A serine near the start of a helix marks this site on the acyl carrier protein from Coriobacteriaceae. In proteins of this family, it carries the phosphopantetheine arm that holds acyl chains.

Target: MERTEMLEKVAEVAADVLGINQDDITEATTFDDLDADSLDRLQLVTAFEDEFDIEIPEDRLLAISSVGDALDAIEAAQEA

Starting nanobody: EVQLVESGGGLVQAGGSLRLSCVASGITLKNGFLAWYRQPPGNERDWVATIYRSIQLYADSVKGRFTVSRDNAKNTLYLQMNSLEPEDTATYYCWDRRHNIWGQGTLVTVSS

Modelled complex:
């Protein structure tokens, strides 16, 4: 999957989970920018796992703080 | 058939303890994203606790008093509730995010 296509999917999932508009979500967008608390972040990354049918290692899962971090984690999980 | 069934609710005095159980059938809770929610009388459902893998998250109002855990051999999710307060009075529900299923709820009443 191309990274641009992956970003579109991630943005759509994030908008769904957080109840927000996906229009302004970029790789540089942080979860702090989206006012995502710890529960929100855990829900986001598990939703990404489900969308892409992957399992992100727990230590990497806890380190995700931006959309770009999520894309990196998804790419790494798809290569493993 | 997929079901989640809560139990362990009841009437307890303030300062007391209860342990809630949520038994799953038709699915495994192993590696699941599982949560406890509660609905106080006349109010909306509020998040209480979540367990995913080794990660446990708690609402601020219950931190230090409640513990979420899972027994994979019994396919059961638990919520240990200590130092109960009247404000903890609610119907407690378990939720499996991946299958988007809820239990029927178990009522906890905390008297002063």
């Amino acid at each position: 999957m191309e990274r641009t296509e992956m970003l579109e999917k991630v943005a759509e999932v994030a908008a769904d989970v957080l109840g927000i508009n996906q229009d302004d979500i970029t790789e540089a967008t942080t979860f702090d920018d989206l006012d995502a608390d710890s529960l929100d972040r855990l829900q986001l990354v598990t939703a990404f796992e489900d969308e892409f049918d992957i399992e992100i290692p727990e230590d990497r899962l806890l380190a995700i703080s931006s959309v770009g971090d999520a894309l990196d984690a998804i790419e790494a999980a798809q290569e493993a | 058939e997929v079901q989640l069934v809560e139990s362990g609710g009841g009437l307890v005095q303030a300062g007391g303890s209860l342990r809630l159980s949520c038994v799953a059938s038709g699915i495994t809770l192993k590696n699941g994203f599982l949560a406890w929610y509660r609905q106080p009388p006349g109010n909306e459902r509020d998040w209480v606790a979540t367990i995913y893998r080794s990660i446990q998250l708690y609402a601020d109002s219950v931190k230090g008093r409640f513990t979420v855990s899972r027994d994979n051999a019994k396919n059961t999710l638990y919520l240990q509730m200590n130092s109960l307060e009247p404000e903890d009075t609610a119907t407690y529900y378990c939720w499996d995010r991946r299958h988007n299923i809820w239990g029927q709820g178990t009522l906890v009443t905390v008297s002063s």

That serine, S38, lay beside target leucines L39 and L42, with acidic E49, D50, E55 and E58 farther along. Numbering is sequential along each chain, not by an antibody scheme. All structures and outcomes were computed, and none was tested experimentally. Each design mutated the best nanobody so far, called the reference, and was compared with it.

## Design 1

F33V+Y52R+S54A altered CDR1 and CDR2. Binder F33 had packed against target L42, Q43 and T46, while Y52 and S54 had hydrogen-bonded to E49 and E58, respectively. Bearing these mutations, the binder was predicted to bind far less strongly. No reliable complex emerged, perhaps because two aromatic rings went at once.

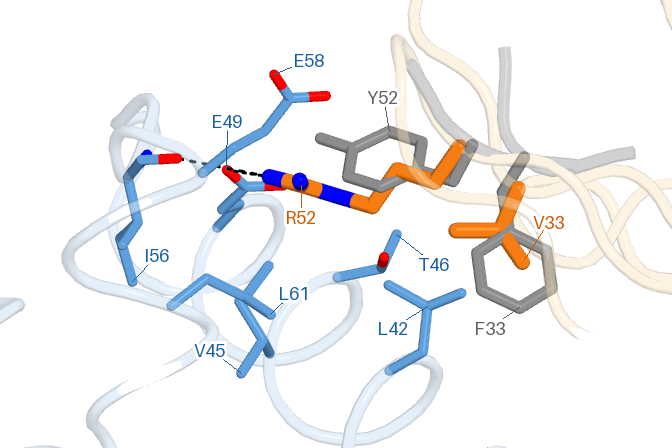
Y52R and F33V near target L42, T46 and E49, with old side chains gray, new ones orange and target residues blue. The close-ups each come from a single predicted structure, whose polar contacts are dashed; a bond that most other predictions lack is treated as absent in the text.

## Design 2

S54Y replaced the serine bonded to target E58. In the model, it appeared to compromise binding. The tyrosine packed against E58 without the hydrogen bond, evidently a poor trade beside a carboxylate.

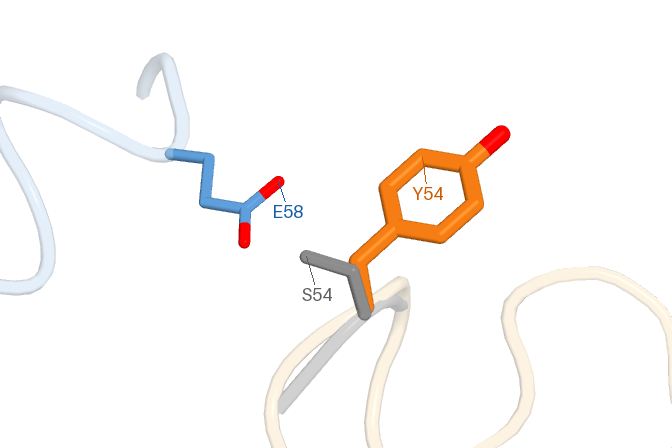
S54Y beside target E58.

## Design 3

Y52S+R97Q removed a ring resting on target L42, T46 and L61, and a CDR3 arginine salt-bridged to D50. The predicted effect was strongly unfavorable. Binder S52 reached only L42, and Q97 bonded to the Q43 backbone instead. Lost packing and charge pairing probably both mattered.

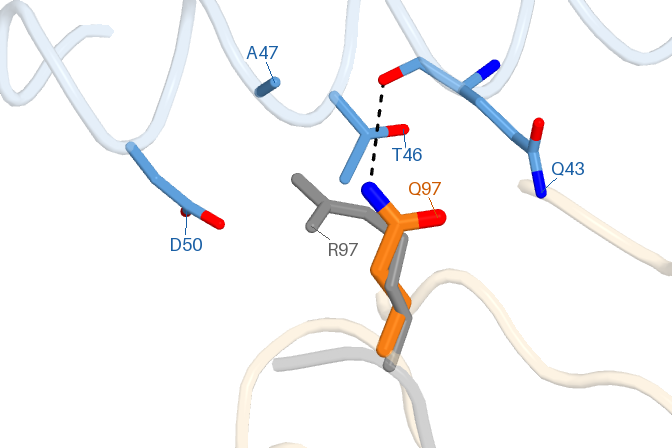
R97Q near target Q43, T46, A47 and D50.

## Design 4

T50L enlarged a CDR2 residue that grazed target L39 and L42. Against the reference, the computed outcome was a loss. The leucine packed against both, while binder R98 lost its packing on D50. The added bulk may have disturbed the fit.

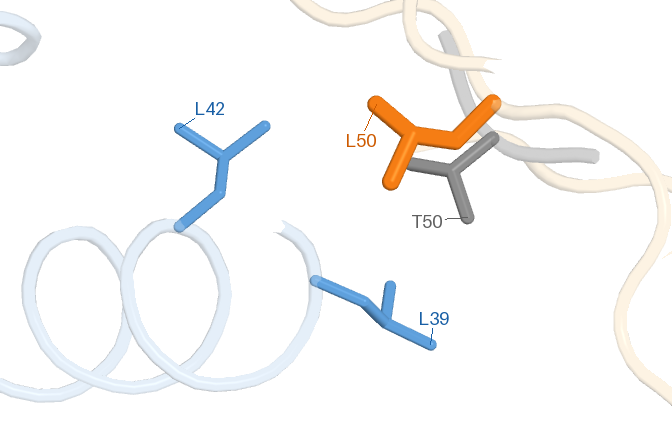
T50L facing target L39 and L42.

## Design 5

S54N+L57K+R97K changed the partners of target E58 and D50, and a CDR2 leucine lying against S38, L39 and L42. Put simply, the modelled binder held on less tightly. Binder K57 kept only S38, N54 scarcely reached E58, and K97 formed no salt bridge. A charge probably suited the leucine patch poorly.

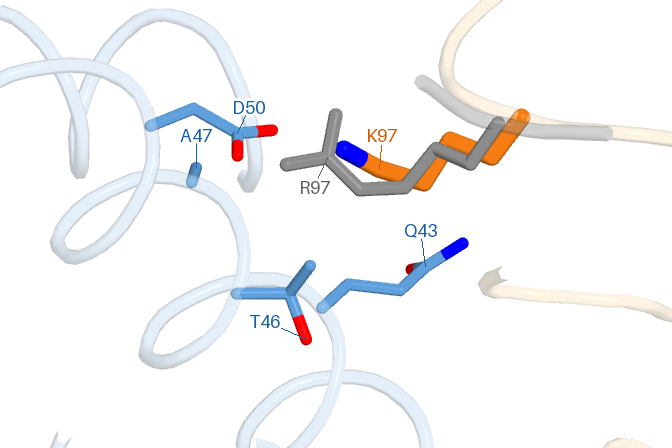
R97K near target Q43, A47 and D50.

## Design 6

R53Y+L57S replaced that same leucine and a CDR2 arginine that salt-bridged target E49 and E55 and bonded to the target's I56 backbone. For predicted binding, the pair was highly detrimental. The model found no dependable pose, plausibly because charged and nonpolar anchors disappeared together.

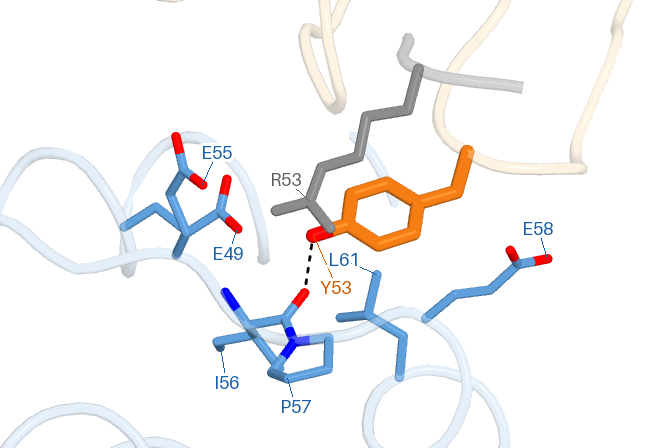
R53Y near target E49, E55 and I56.

## Design 7

In K30A+T50A+L57I, binder K30 had lacked steady contacts, T50 had grazed the target leucines, and L57 had packed against them and S38. So mutated, the binder was predicted to bind more strongly, and it became the reference. Binder I57 kept those partners and F33 gained L39, although some contacts elsewhere lapsed, including R98's salt bridge to E49. The smaller A50 may have eased the fit, but no mutation could be credited alone.

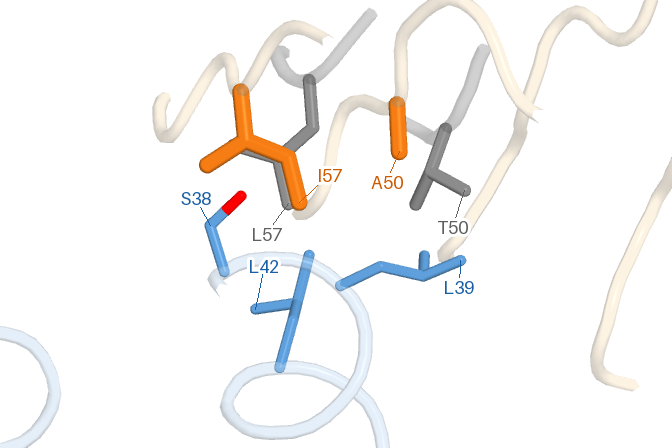
L57I and T50A near target S38, L39 and L42.

## Design 8

A50I+S54H+I57Q changed an alanine skimming target L39, the serine bonded to E58, and the isoleucine on S38, L39 and L42. The combination appeared to weaken modelled binding. Binder H54 kept the hydrogen bonds, but Q57 left the leucines to bond with S38. I50 packed against them while Y52 lost L42, again suggesting crowding at position 50.

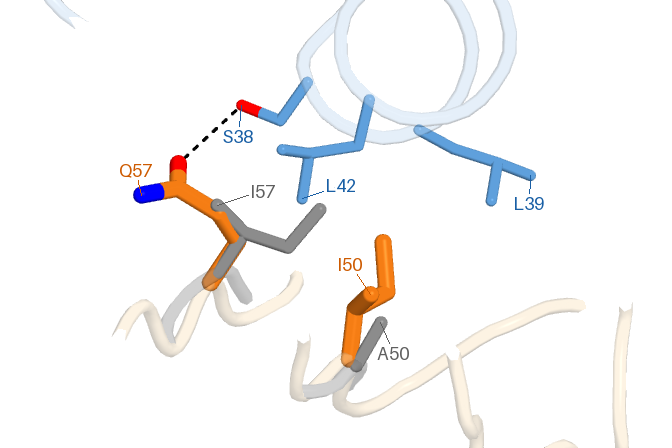
I57Q and A50I near target S38, L39 and L42.

## Design 9

S54N came alone, at a serine now bonded to target E58 through both side chain and backbone. Its predicted effect was essentially nil, and the reference stood. Asparagine preserved both interactions, which probably made it an adequate substitute.

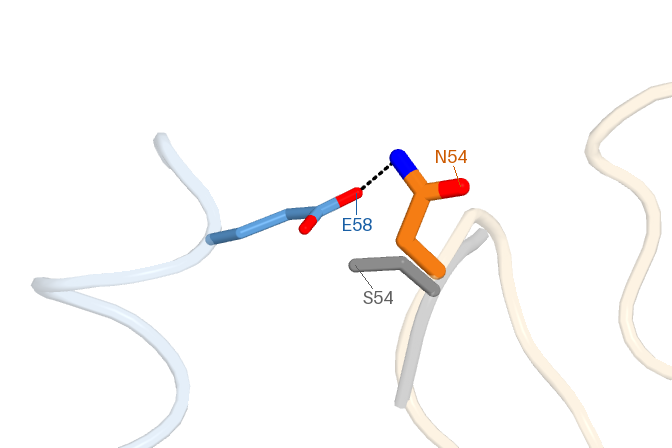
S54N beside target E58.

## Design 10

F33S+S54N added to that mutation the removal of a ring spanning target L39, L42, Q43 and T46. The computed result was a loss. Binder S33 merely brushed T46, and N54 hardly reached E58. Since S54N alone was neutral, the missing ring was the likely cause.

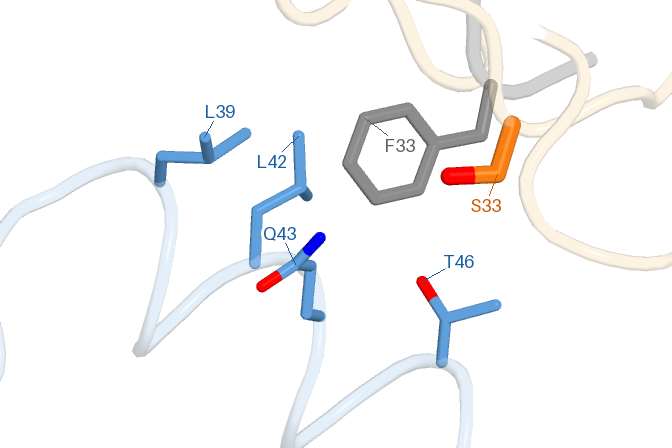
F33S facing target L39, L42, Q43 and T46.

## Design 11

L29I+I57V changed a CDR1 leucine without steady contacts and the isoleucine on target S38, L39 and L42. The binder was predicted to hold more tightly and became the reference. Binder V57 packed only against S38 and I29 made no lasting contact, so the contacts did not explain the gain.

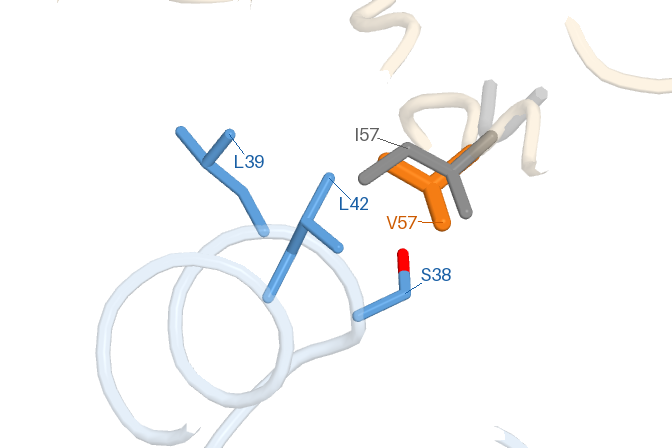
I57V near target S38, L39 and L42.

## Design 12

F33R+S54E+R97H replaced the ring on the target helix, the serine at E58, and the arginine at T46 and D50. These were very detrimental to predicted binding. Binder R33 bonded to T46 but lost L39 and Q43, H97 lost the salt bridge, and E54 put one acid beside another. Each could have contributed.

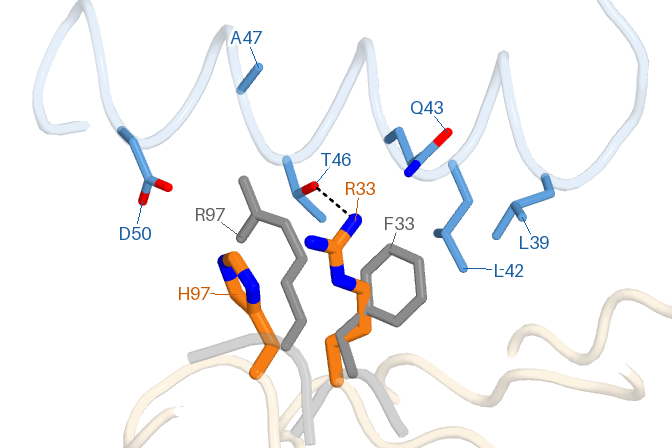
F33R and R97H near target L42, T46 and D50.

## Design 13

S54R+V57S altered the binder's contacts with target E58 and S38. Carrying both, it was expected to bind much less strongly. Despite its charge, binder R54 formed no salt bridge and kept only the backbone hydrogen bond. S57 bonded to S38, which apparently could not compensate.

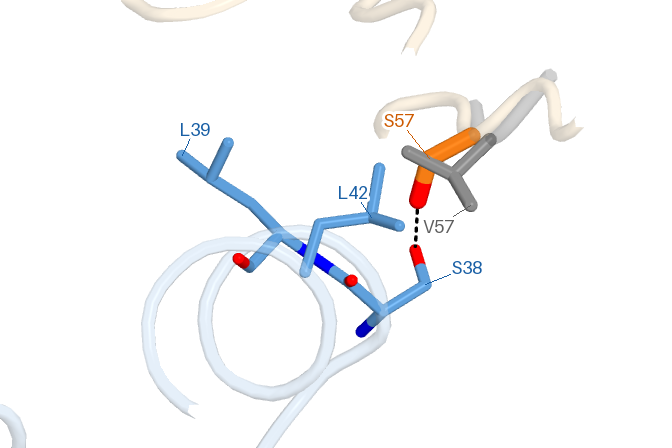
V57S near target S38, L39 and L42.

## Design 14

R53S+I55T+Y58F changed three CDR2 residues: the arginine bridging target E49 and E55, an isoleucine on E58, L61 and L62, and a tyrosine grazing S38. They appeared to compromise modelled binding severely. No credible pose remained, possibly because both salt bridges and nonpolar packing were sacrificed.

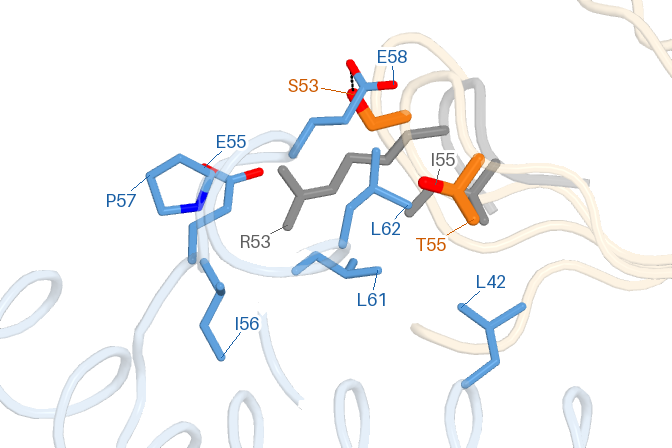
R53S and I55T near target E55, E58, L61 and L62.

## Design 15

I29L+A50T restored two starting residues, replacing an isoleucine without steady contacts and an alanine skimming target L39 and L42. The predicted effect was unfavorable. Direct contacts looked unchanged, but binder F33 lost L39 and R53 lost its salt bridge to E55. Either reversion may have shifted the loops.

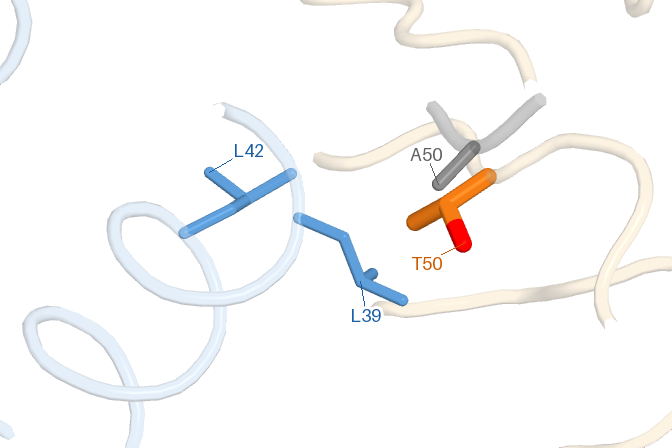
A50T facing target L39 and L42.

## Design 16

Q56I replaced a binder CDR2 glutamine with no steady target contact. The computed outcome was a gain, and this design became the reference. The isoleucine made no steady contact either. It may have supported the loop's shape, though the contacts gave no explanation.

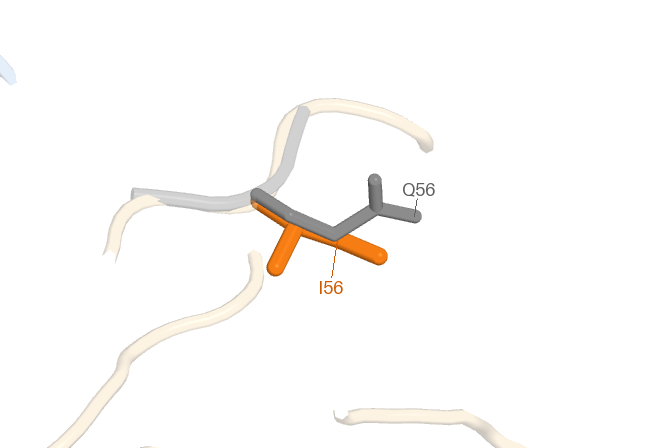
Q56I, with no target residue close enough to be drawn.

## Design 17

F33Y+S54D+W95V changed the ring on the target helix, the serine at E58, and a CDR3 tryptophan brushing Q43. The modelled binder held on far less tightly. Binder Y33 bonded to Q43 but lost L39, V95 made no steady contact, and R97 let go of T46 and D50. D54 sat close to target E58, where repulsion probably added to the cost.

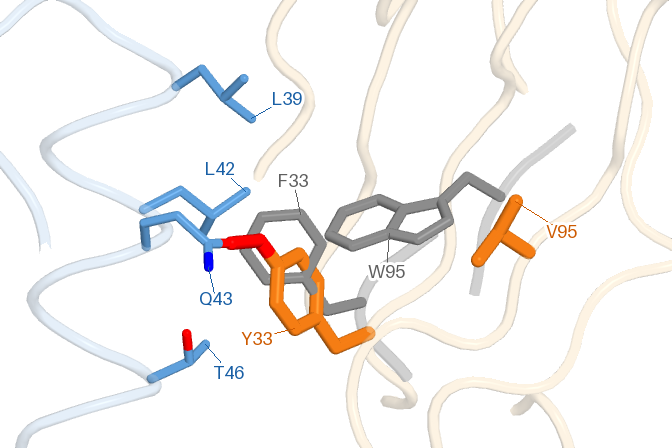
F33Y and W95V near target L39, L42, Q43 and T46.

## Design 18

F33I+Y52W+R53Q replaced both rings on target L42 and T46, along with the arginine bridging E49 and E55. For predicted binding, this was severely detrimental. No trustworthy complex formed, so the blame could not be divided.

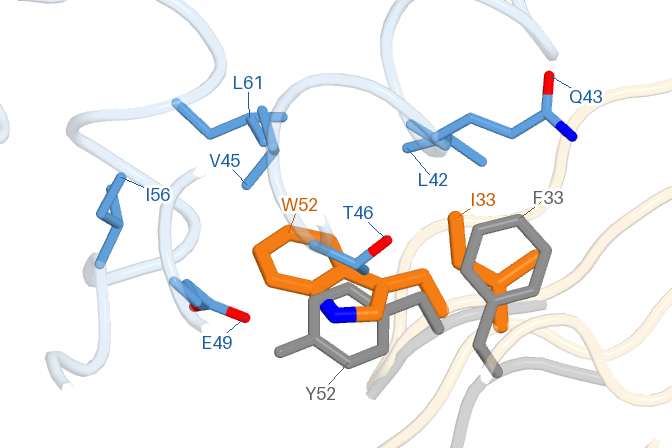
Y52W and F33I near target L42, T46, E49 and L61.

## Design 19

S54F put a nonpolar ring in place of the serine bonded to target E58. The binder was predicted to bind less strongly. Phenylalanine packed against E58 and kept the backbone hydrogen bond but lost the side-chain one, the likely cost, as with tyrosine.

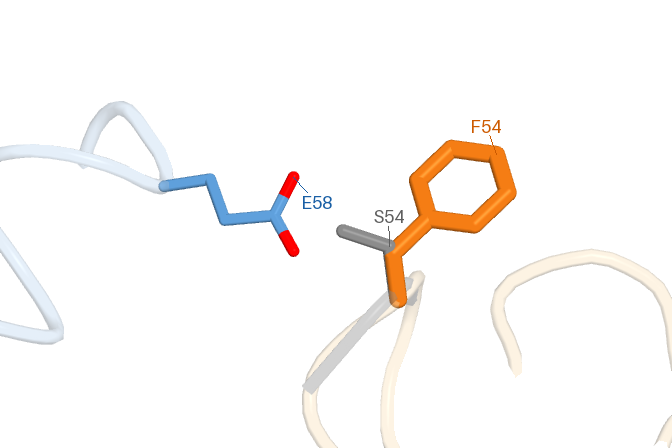
S54F beside target E58.

## What the target favors

The best binder was design 16, carrying L29I+K30A+T50A+Q56I+L57V. It had a confidently modelled interface and was predicted to bind far better than the start.

Final nanobody: EVQLVESGGGLVQAGGSLRLSCVASGITIANGFLAWYRQPPGNERDWVAAIYRSIIVYADSVKGRFTVSRDNAKNTLYLQMNSLEPEDTATYYCWDRRHNIWGQGTLVTVSS

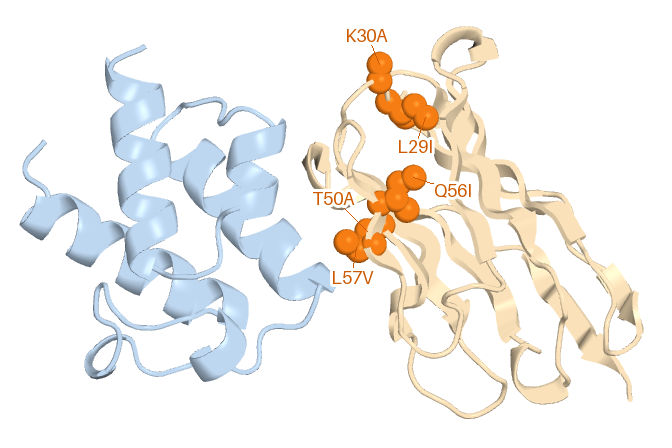
The final complex, with the target pale blue, the binder pale orange and side chains that differ from the start as orange spheres.

The predictions favored keeping the interface core. Binder F33 and Y52 covered the target helix around L42 and T46, framework W47 met L39, and I55 lay against L42, L61 and L62. Arginines at binder positions 53 and 97 answered the acids, R53 pairing with target E49 and E55, and R97 with D50. Every design that replaced F33, Y52, R53 or R97 fared worse, although always with other mutations present.

Beside target E58, binder position 54 favored a small, neutral hydrogen-bonding side chain, serine or asparagine. The predicted gains came around this core, with alanine at binder position 50, a branched aliphatic residue at 57, and isoleucine at 56, the only gain isolated by a single mutation. I29 and A30 accompanied gains without steadily touching the target. The predictions argued against bulk at 50 and against phenylalanine or tyrosine at 54 and, less directly, against acids at 54 and polar or charged residues at 57.